# An antibody Fv against Treponema VapC

A tyrosine on a helix, with glutamates and an arginine nearby, was the landmark of this site on ribonuclease VapC from Treponema. The binder was an antibody Fv, numbered sequentially along each chain. All structures and binding outcomes here were computed, and none came from an assay.

Target sequence: MKAIYLLDTNVISEFAKKIPNEHVLERYYANETRCAIPAVVWQELIYGLEKMPEGKGRCIVADAIENLRSNMDIIPYDAFAAGICGELLARCDAAGTPSSYADTQIAAIAVANNMILVTHNERDFAALCKISMLKIEDWAR

Starting binder: VH: QVQLQQSGPELEKPGASVKISCKASGYTFTDYAINWVKQSHGKSLEWIGLIFPEDGASSYNQKFRGKATLTVDKSSSTAYMDLLSLTSEDSAVYFCARRGDDSVGAGYWGSGTPVTVSS VL: DIELTQSPAIMSASPGEKVTMTCSASSSVNRVHWYQQKSGTSPKRWIYDASTLTSGVPGRFSGSGSGNSYSLTISSVEAEDDATYYCQQSFKTPLTFGSGTKVEIK

Backbone model:
Amino acid sequence: MKAIYLLDTNVISEFAKKIPNEHVLERYYANETRCAIPAVVWQELIYGLEKMPEGKGRCIVADAIENLRSNMDIIPYDAFAAGICGELLARCDAAGTPSSYADTQIAAIAVANNMILVTHNERDFAALCKISMLKIEDWAR
Amino acid sequence: QVQLQQSGPELEKPGASVKISCKASGYTFTDYAINWVKQSHGKSLEWIGLIFPEDGASSYNQKFRGKATLTVDKSSSTAYMDLLSLTSEDSAVYFCARRGDDSVGAGYWGSGTPVTVSS
Amino acid sequence: DIELTQSPAIMSASPGEKVTMTCSASSSVNRVHWYQQKSGTSPKRWIYDASTLTSGVPGRFSGSGSGNSYSLTISSVEAEDDATYYCQQSFKTPLTFGSGTKVEIK
């Protein structure tokens, strides 16, 4: 089954929260065979986990990450995505609405693979949506 | 006020199929998943699956794959569950349910649809 | 699948007694929800996110716990509390319920 949804860090972090947004959970459960993780987001998850002190909280987060990892592919940031990312960065600069490298890399992976980016932070991607074919959905509503 | 109105009791023979309805009112039907739950007499609750009405995306407990099929009709704000190839083990009460908003705190359940499979 | 084990399966209490029931998960979860079901009726979400009472639930009810161990406590039972109480996890599919604790008020 080919994935159509690419999950941002803030969506994935819901699964480790004590009080997650249940709309996000239900949308994921309905689409779990159609979701993937961008490599840049995987990097952010591992960095966040490695910064946590040992304890119950770290174990919960590690288990949540591993459960998602076992169910989803990680989509690489390859040369094709990098080329798209360079173009998107330049277009955002030219439009006077610069975008961060991390956000633009995530968007480039989505565009390169014709996927829909799922995120709670539509504001962070609004400029990218205007200058590209990036499609986003907010499952937190 | 959120309401989930379920269809009435069903009495069926083994091998038959049944379609249970769950009509939603009091909220935007397409904004929330509908969950389905089985309760056999004297036993615990079993989650069957859920369906998200906006796009019909659905997920099933593996135990019920091939047994249950979830659909929606957005024009009537109604969710459906089809149970196929009924056996006596399918005799139960079937509930539809919607999750509440975390900030306001109430889940919503239908009244239940009893299904009895005689043999 | 995450198994939820409730204990005890059945308990009796007299009005005014404090009762506590437990819900043990086979692996850690972030929270559980509790449902009250009276005979012949639909379940009602009673406590959600481990400790938050549903609107209209009497203050004598409380929930606590984290990880793989959760509890529901009734500080002073009343006749209307006669019901079966189920815990449920929403951390991992399939979503699962405990087998229930039936509370009988003498």

Residues marked heavy or light belong to the binder, and all others to the target. Each step was compared with the parent sequence, the best design up to that point.

## The helix around E26 and A30

Step 1 introduced Y to H at heavy position 32 and A to Y at heavy 33, in CDR-H1, and predicted binding was greatly weakened. Heavy Y32 had made no lasting contact, while heavy A33 lay against E26. The variant could not be placed reliably, perhaps because tyrosine overfilled the alanine's space.

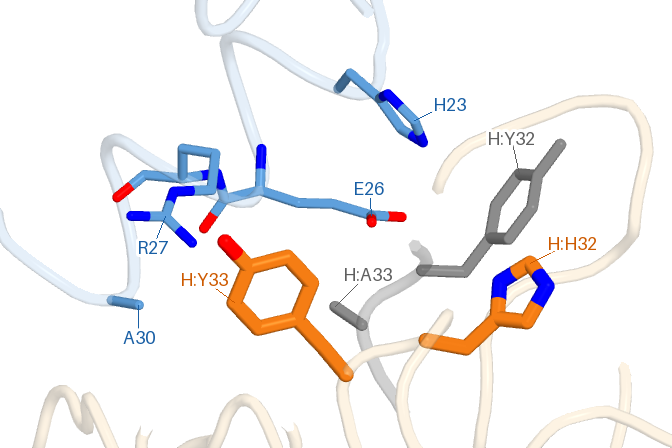
Heavy Y32H and A33Y near H23, E26 and R27, with old side chains gray, new ones orange and target residues blue. These views use one predicted model apiece and draw its polar contacts as dashes; the text follows the consensus of the predictions, so the two can differ.

Step 2, A to M at heavy 57 (CDR-H2) with F to I at light 91 (CDR-L3), gave a worse predicted binder than the parent sequence. Heavy A57 had rested on A30, and light F91 had only grazed F15, Y29 and A64. No dependable pose emerged; methionine may have been too long for the fit between alanines.

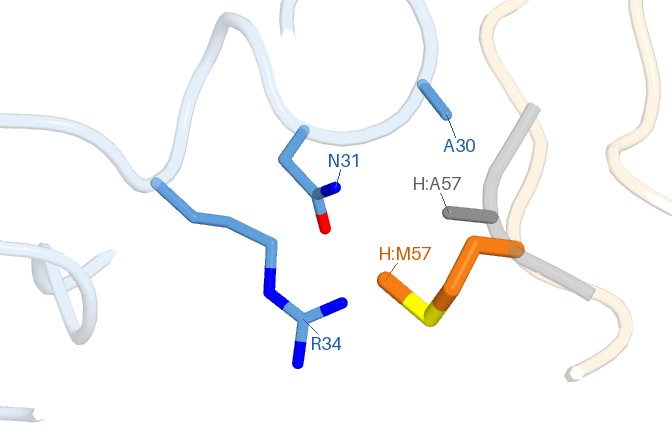
Heavy A57M beside A30, N31 and R34.

In step 3, Y to E at heavy 32 and F to S at heavy 52 (CDR-H2) sharply lowered predicted affinity. The ring of heavy F52 had covered R27, which a small serine could hardly do. With the variant's placement uncertain, that explanation remained an inference.

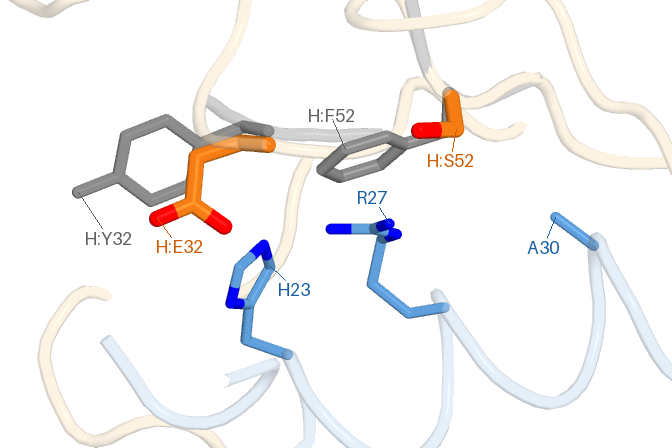
Heavy Y32E and F52S near H23, R27 and A30.

The step 4 form, D to Y at heavy 31 and S to Y at heavy 59, was predicted to perform far worse than the parent sequence. Heavy D31 (CDR-H1) had formed a salt bridge with R141, and heavy S59 (CDR-H2) a hydrogen bond to the Y29 backbone. The tyrosines removed a charge and added bulk, and no convincing pose resulted.

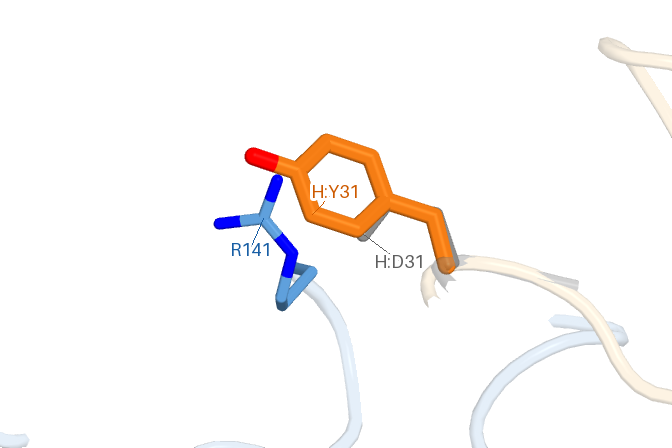
Heavy D31Y near R141, laid onto the parent's pose.

With L to Y at heavy 50 (CDR-H2) and G to I at heavy 100 (CDR-H3) in step 5, the complex was expected to form much less readily. Heavy L50 had nestled against Y29 and A30, whereas heavy G100 had no stable contact. The pose was unresolved, leaving both crowding and lost loop flexibility as possible causes.

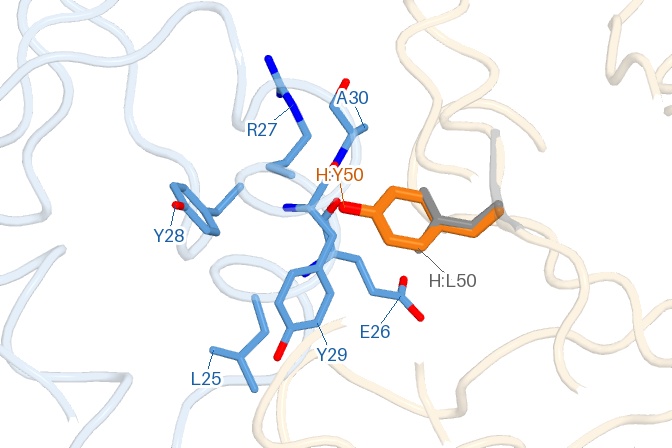
Heavy L50Y near E26, Y29 and A30, laid onto the parent's pose.

When step 6 brought in Y to Q at heavy 32 and R to Y at heavy 99 (CDR-H3), predicted binding fell steeply. Heavy R99 had lain along E22 and E26, forming a salt bridge with the latter. No reliable complex was modelled, plausibly because this acidic patch lost its positive partner.

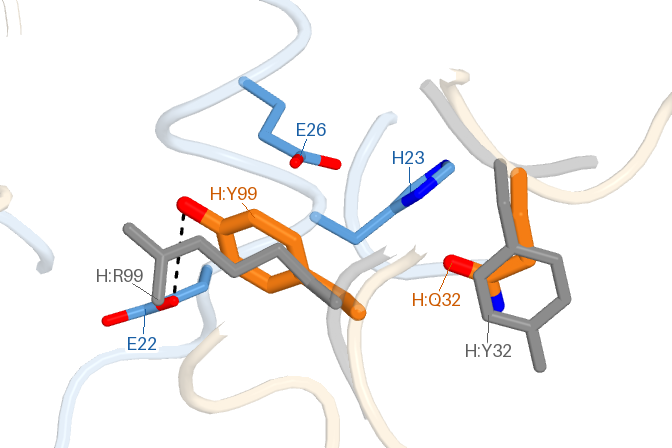
Heavy Y32Q and R99Y near E22, H23 and E26.

## The surface between I60 and Y29

Step 7, N to I at light 30 (CDR-L1) with L to M at light 95 (CDR-L3), produced a better predicted binder and became the parent sequence. Light N30 had touched K17 and hydrogen-bonded to its backbone. The isoleucine met I60 instead, a hydrophobic pairing that may have helped, while the methionine stayed on Y29. The pose shifted: light S28 gained a hydrogen bond to D63, light F91 reached N67, and light D49 left I19.

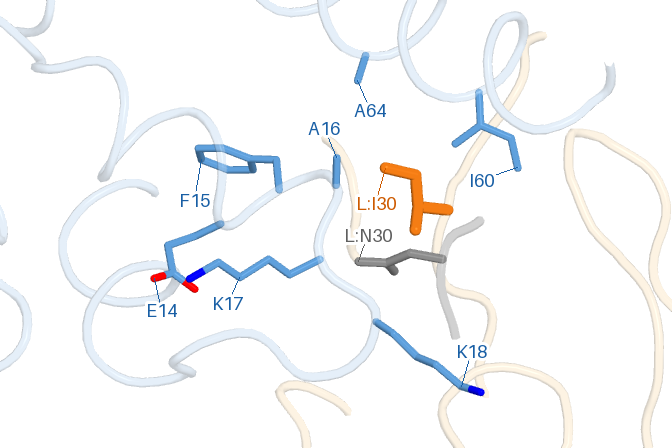
Light N30I near K17, I60 and A64.

In step 8, A to Y at heavy 57 and F to G at light 91 severely weakened predicted affinity. Heavy A57 had sat on A30, and light F91 now lay over A64 and N67, its backbone bonded to Y29. Added bulk or the missing ring could explain why no trustworthy pose was found.

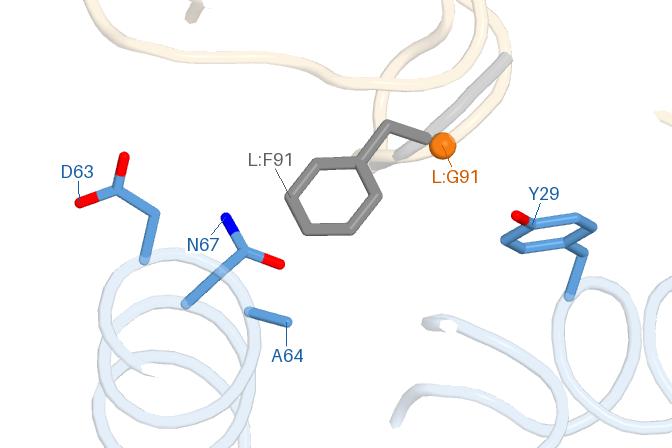
Light F91G near Y29, A64 and N67, laid onto the parent's pose.

The step 9 form, I to L at light 30 and M to F at light 95, was predicted to outperform the parent sequence and replaced it. The new side chains kept the same partners, I60 and Y29. Heavy F52 gained contact with E26, while light S90 lost a backbone hydrogen bond to Y29. The contacts did not clearly explain the gain, though an aromatic ring may have suited the tyrosine.

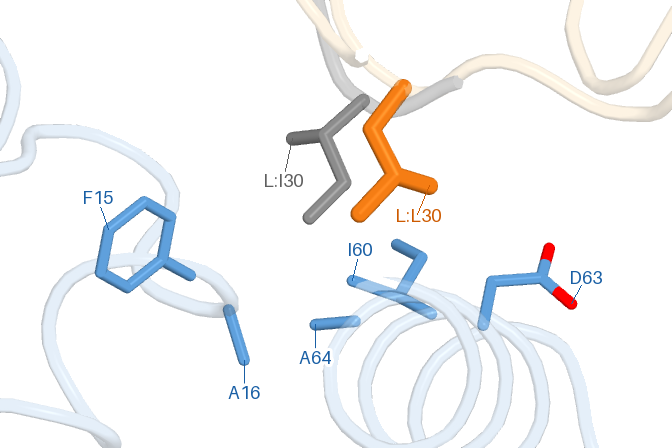
Light I30L near F15, I60 and A64.

## The polar residues from E22 to E32

With S to F at heavy 58 (CDR-H2) and S to H at heavy 103 (CDR-H3) in step 10, the complex was expected to form less readily. Both serines had been marginal, near A30 and E22 respectively, and the phenylalanine remained so. The histidine met N21 and H23 and bonded backbone to backbone with E22. However, heavy A33 lost E26 and heavy L50 lost Y29, which may have outweighed the new contacts.

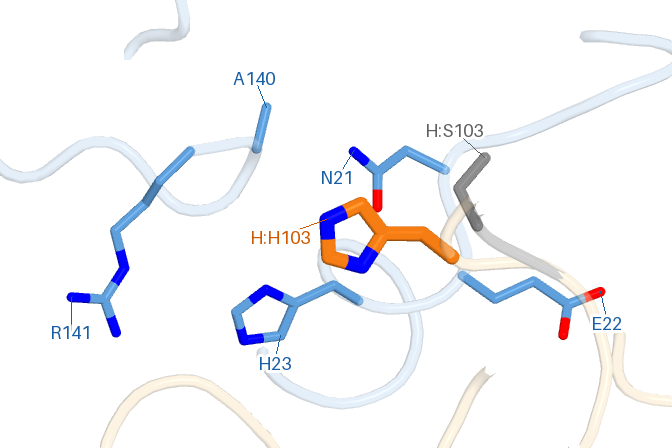
Heavy S103H near N21, E22 and H23, with the old binder laid onto the new pose.

When step 11 introduced L to D at heavy 50 and R to K at heavy 99, predicted binding was much weaker. The pose was undetermined. Aspartate put a charge where leucine had covered Y29 and A30, and lysine, though positive, may not have matched arginine's hold on E22 and E26.

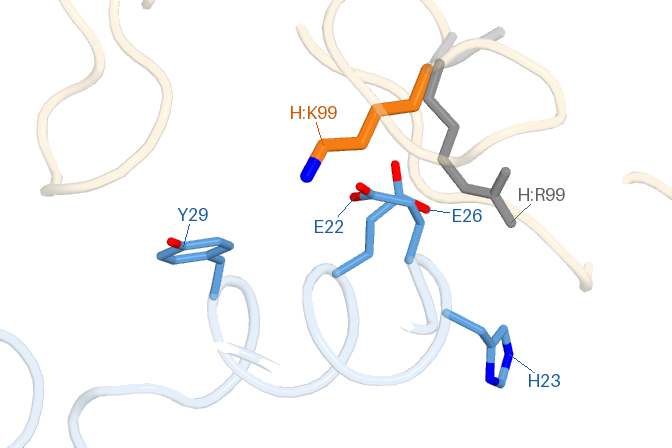
Heavy R99K near E22 and E26, laid onto the parent's pose.

Step 12, S to A at heavy 59 with L to D at light 30, gave a far worse predicted binder. The alanine kept contact with A30 but lacked the hydroxyl that had bonded to the Y29 backbone. The aspartate lost I60, and light S28 lost its bond to D63. Both polar and hydrophobic losses could have contributed.

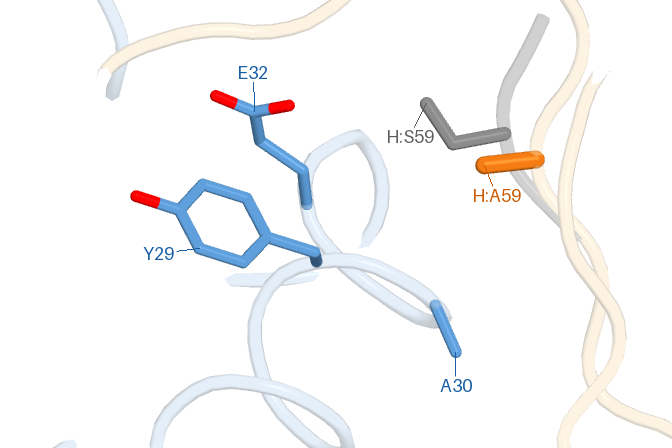
Heavy S59A near Y29, A30 and E32.

In step 13, F to M at heavy 52 and S to D at heavy 59 cut predicted affinity heavily. Methionine kept the ring's contacts with E26 and R27 but traded H23 for A30. Aspartate gave up the Y29 backbone bond and sat close to E32, where like charges probably repelled.

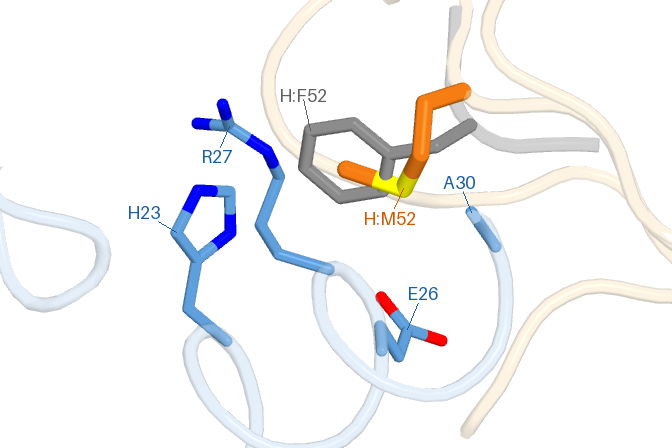
Heavy F52M near H23, E26, R27 and A30.

## Around L25 and Y29

The step 14 form, S to P at light 90 and F to I at light 91, both in CDR-L3, was predicted to fall short of the parent sequence. Proline reached E22 where serine had skimmed Y29. Isoleucine kept the backbone bond to Y29 but lost A64 and N67. The pose moved, and heavy A33 lost E26 and heavy L50 lost Y29, suggesting that the disturbance spread across both chains.

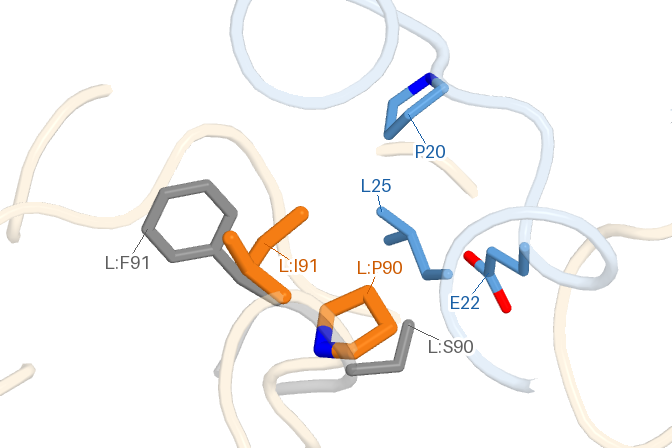
Light S90P and F91I near P20, E22 and L25, with the old binder laid onto the new pose.

With V to M at heavy 104 (CDR-H3) and S to T at light 90 in step 15, the complex was expected to form more readily, and both replacements were kept. Valine had hardly reached E22, but the longer, flexible methionine lay across E22, L25, E26 and Y29. Threonine, like serine, only brushed Y29, and heavy D55 gained a hydrogen bond to N31. The methionine seemed the likelier contributor, although it was never tried alone.

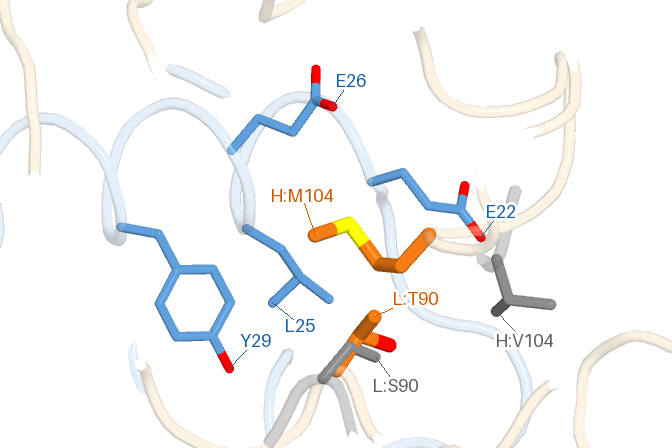
Heavy V104M and light S90T near E22, L25, E26 and Y29.

When step 16 introduced T to Y at light 93 and F to L at light 95, both in CDR-L3, predicted binding dropped sharply. Both old residues had pressed on Y29, and light T93 had also touched and hydrogen-bonded to E32. No credible pose remained. Leucine had occupied light 95 in the starting design, which cast some suspicion on the bulky tyrosine.

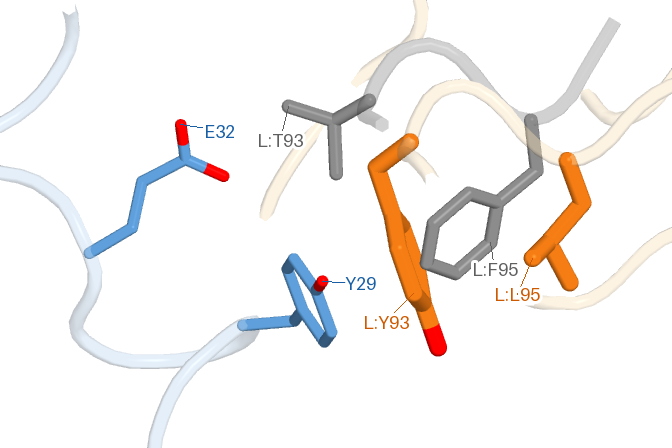
Light T93Y and F95L near Y29 and E32.

Step 17, R to Y at light 31 (CDR-L1) with K to S at light 92 (CDR-L3), yielded a worse predicted binder. The arginine had by then become peripheral, and tyrosine added contact with P20 and L25 and a bond to the K17 backbone. Serine, however, scarcely reached N67, where lysine had rested. Hydrogen bonds from heavy D55 to N31 and heavy S59 to E32 also disappeared, perhaps offsetting the gains.

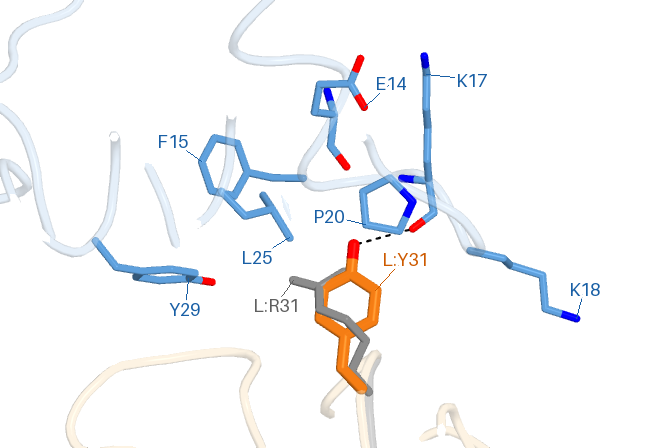
Light R31Y near K17, P20 and L25.

## What the target wanted

The best design came from step 15, with a confidently modelled interface and far better predicted binding than the start. It carried heavy M104 and light L30, T90 and F95.

Final binder: VH: QVQLQQSGPELEKPGASVKISCKASGYTFTDYAINWVKQSHGKSLEWIGLIFPEDGASSYNQKFRGKATLTVDKSSSTAYMDLLSLTSEDSAVYFCARRGDDSMGAGYWGSGTPVTVSS VL: DIELTQSPAIMSASPGEKVTMTCSASSSVLRVHWYQQKSGTSPKRWIYDASTLTSGVPGRFSGSGSGNSYSLTISSVEAEDDATYYCQQTFKTPFTFGSGTKVEIK

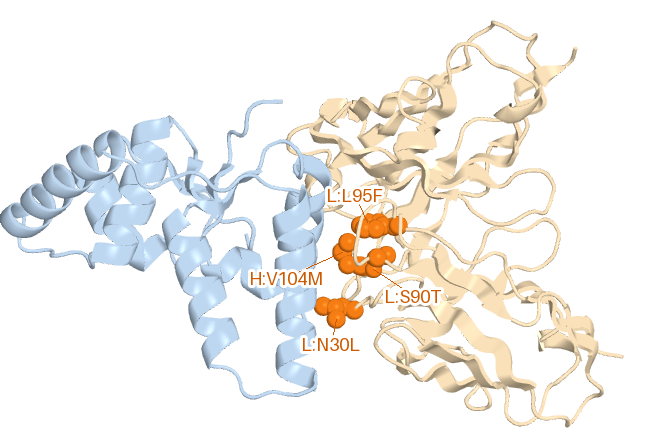
The final complex, target pale blue and binder pale orange, with side chains that differ from the start as orange spheres.

Replacements always came in pairs, so preferences at single positions were inferred. The predictions favored surrounding Y29 with hydrophobic side chains at heavy L50, heavy M104 and light F95, plus small hydroxyl residues at heavy S59 and light T93 that also bonded to E32. They favored an aliphatic residue at light 30 against I60, and rings at heavy 52 over R27 and light 91 over A64 and N67. The preferred charges were complementary, with heavy R99 facing E26 and heavy E54 and D55 facing R27.

The predictions argued against bulk at heavy 33, 57 and 59, and against aspartate at heavy 50, heavy 59 or light 30. They also disfavored new contacts that came at the cost of the existing hold on E26, Y29 or N67.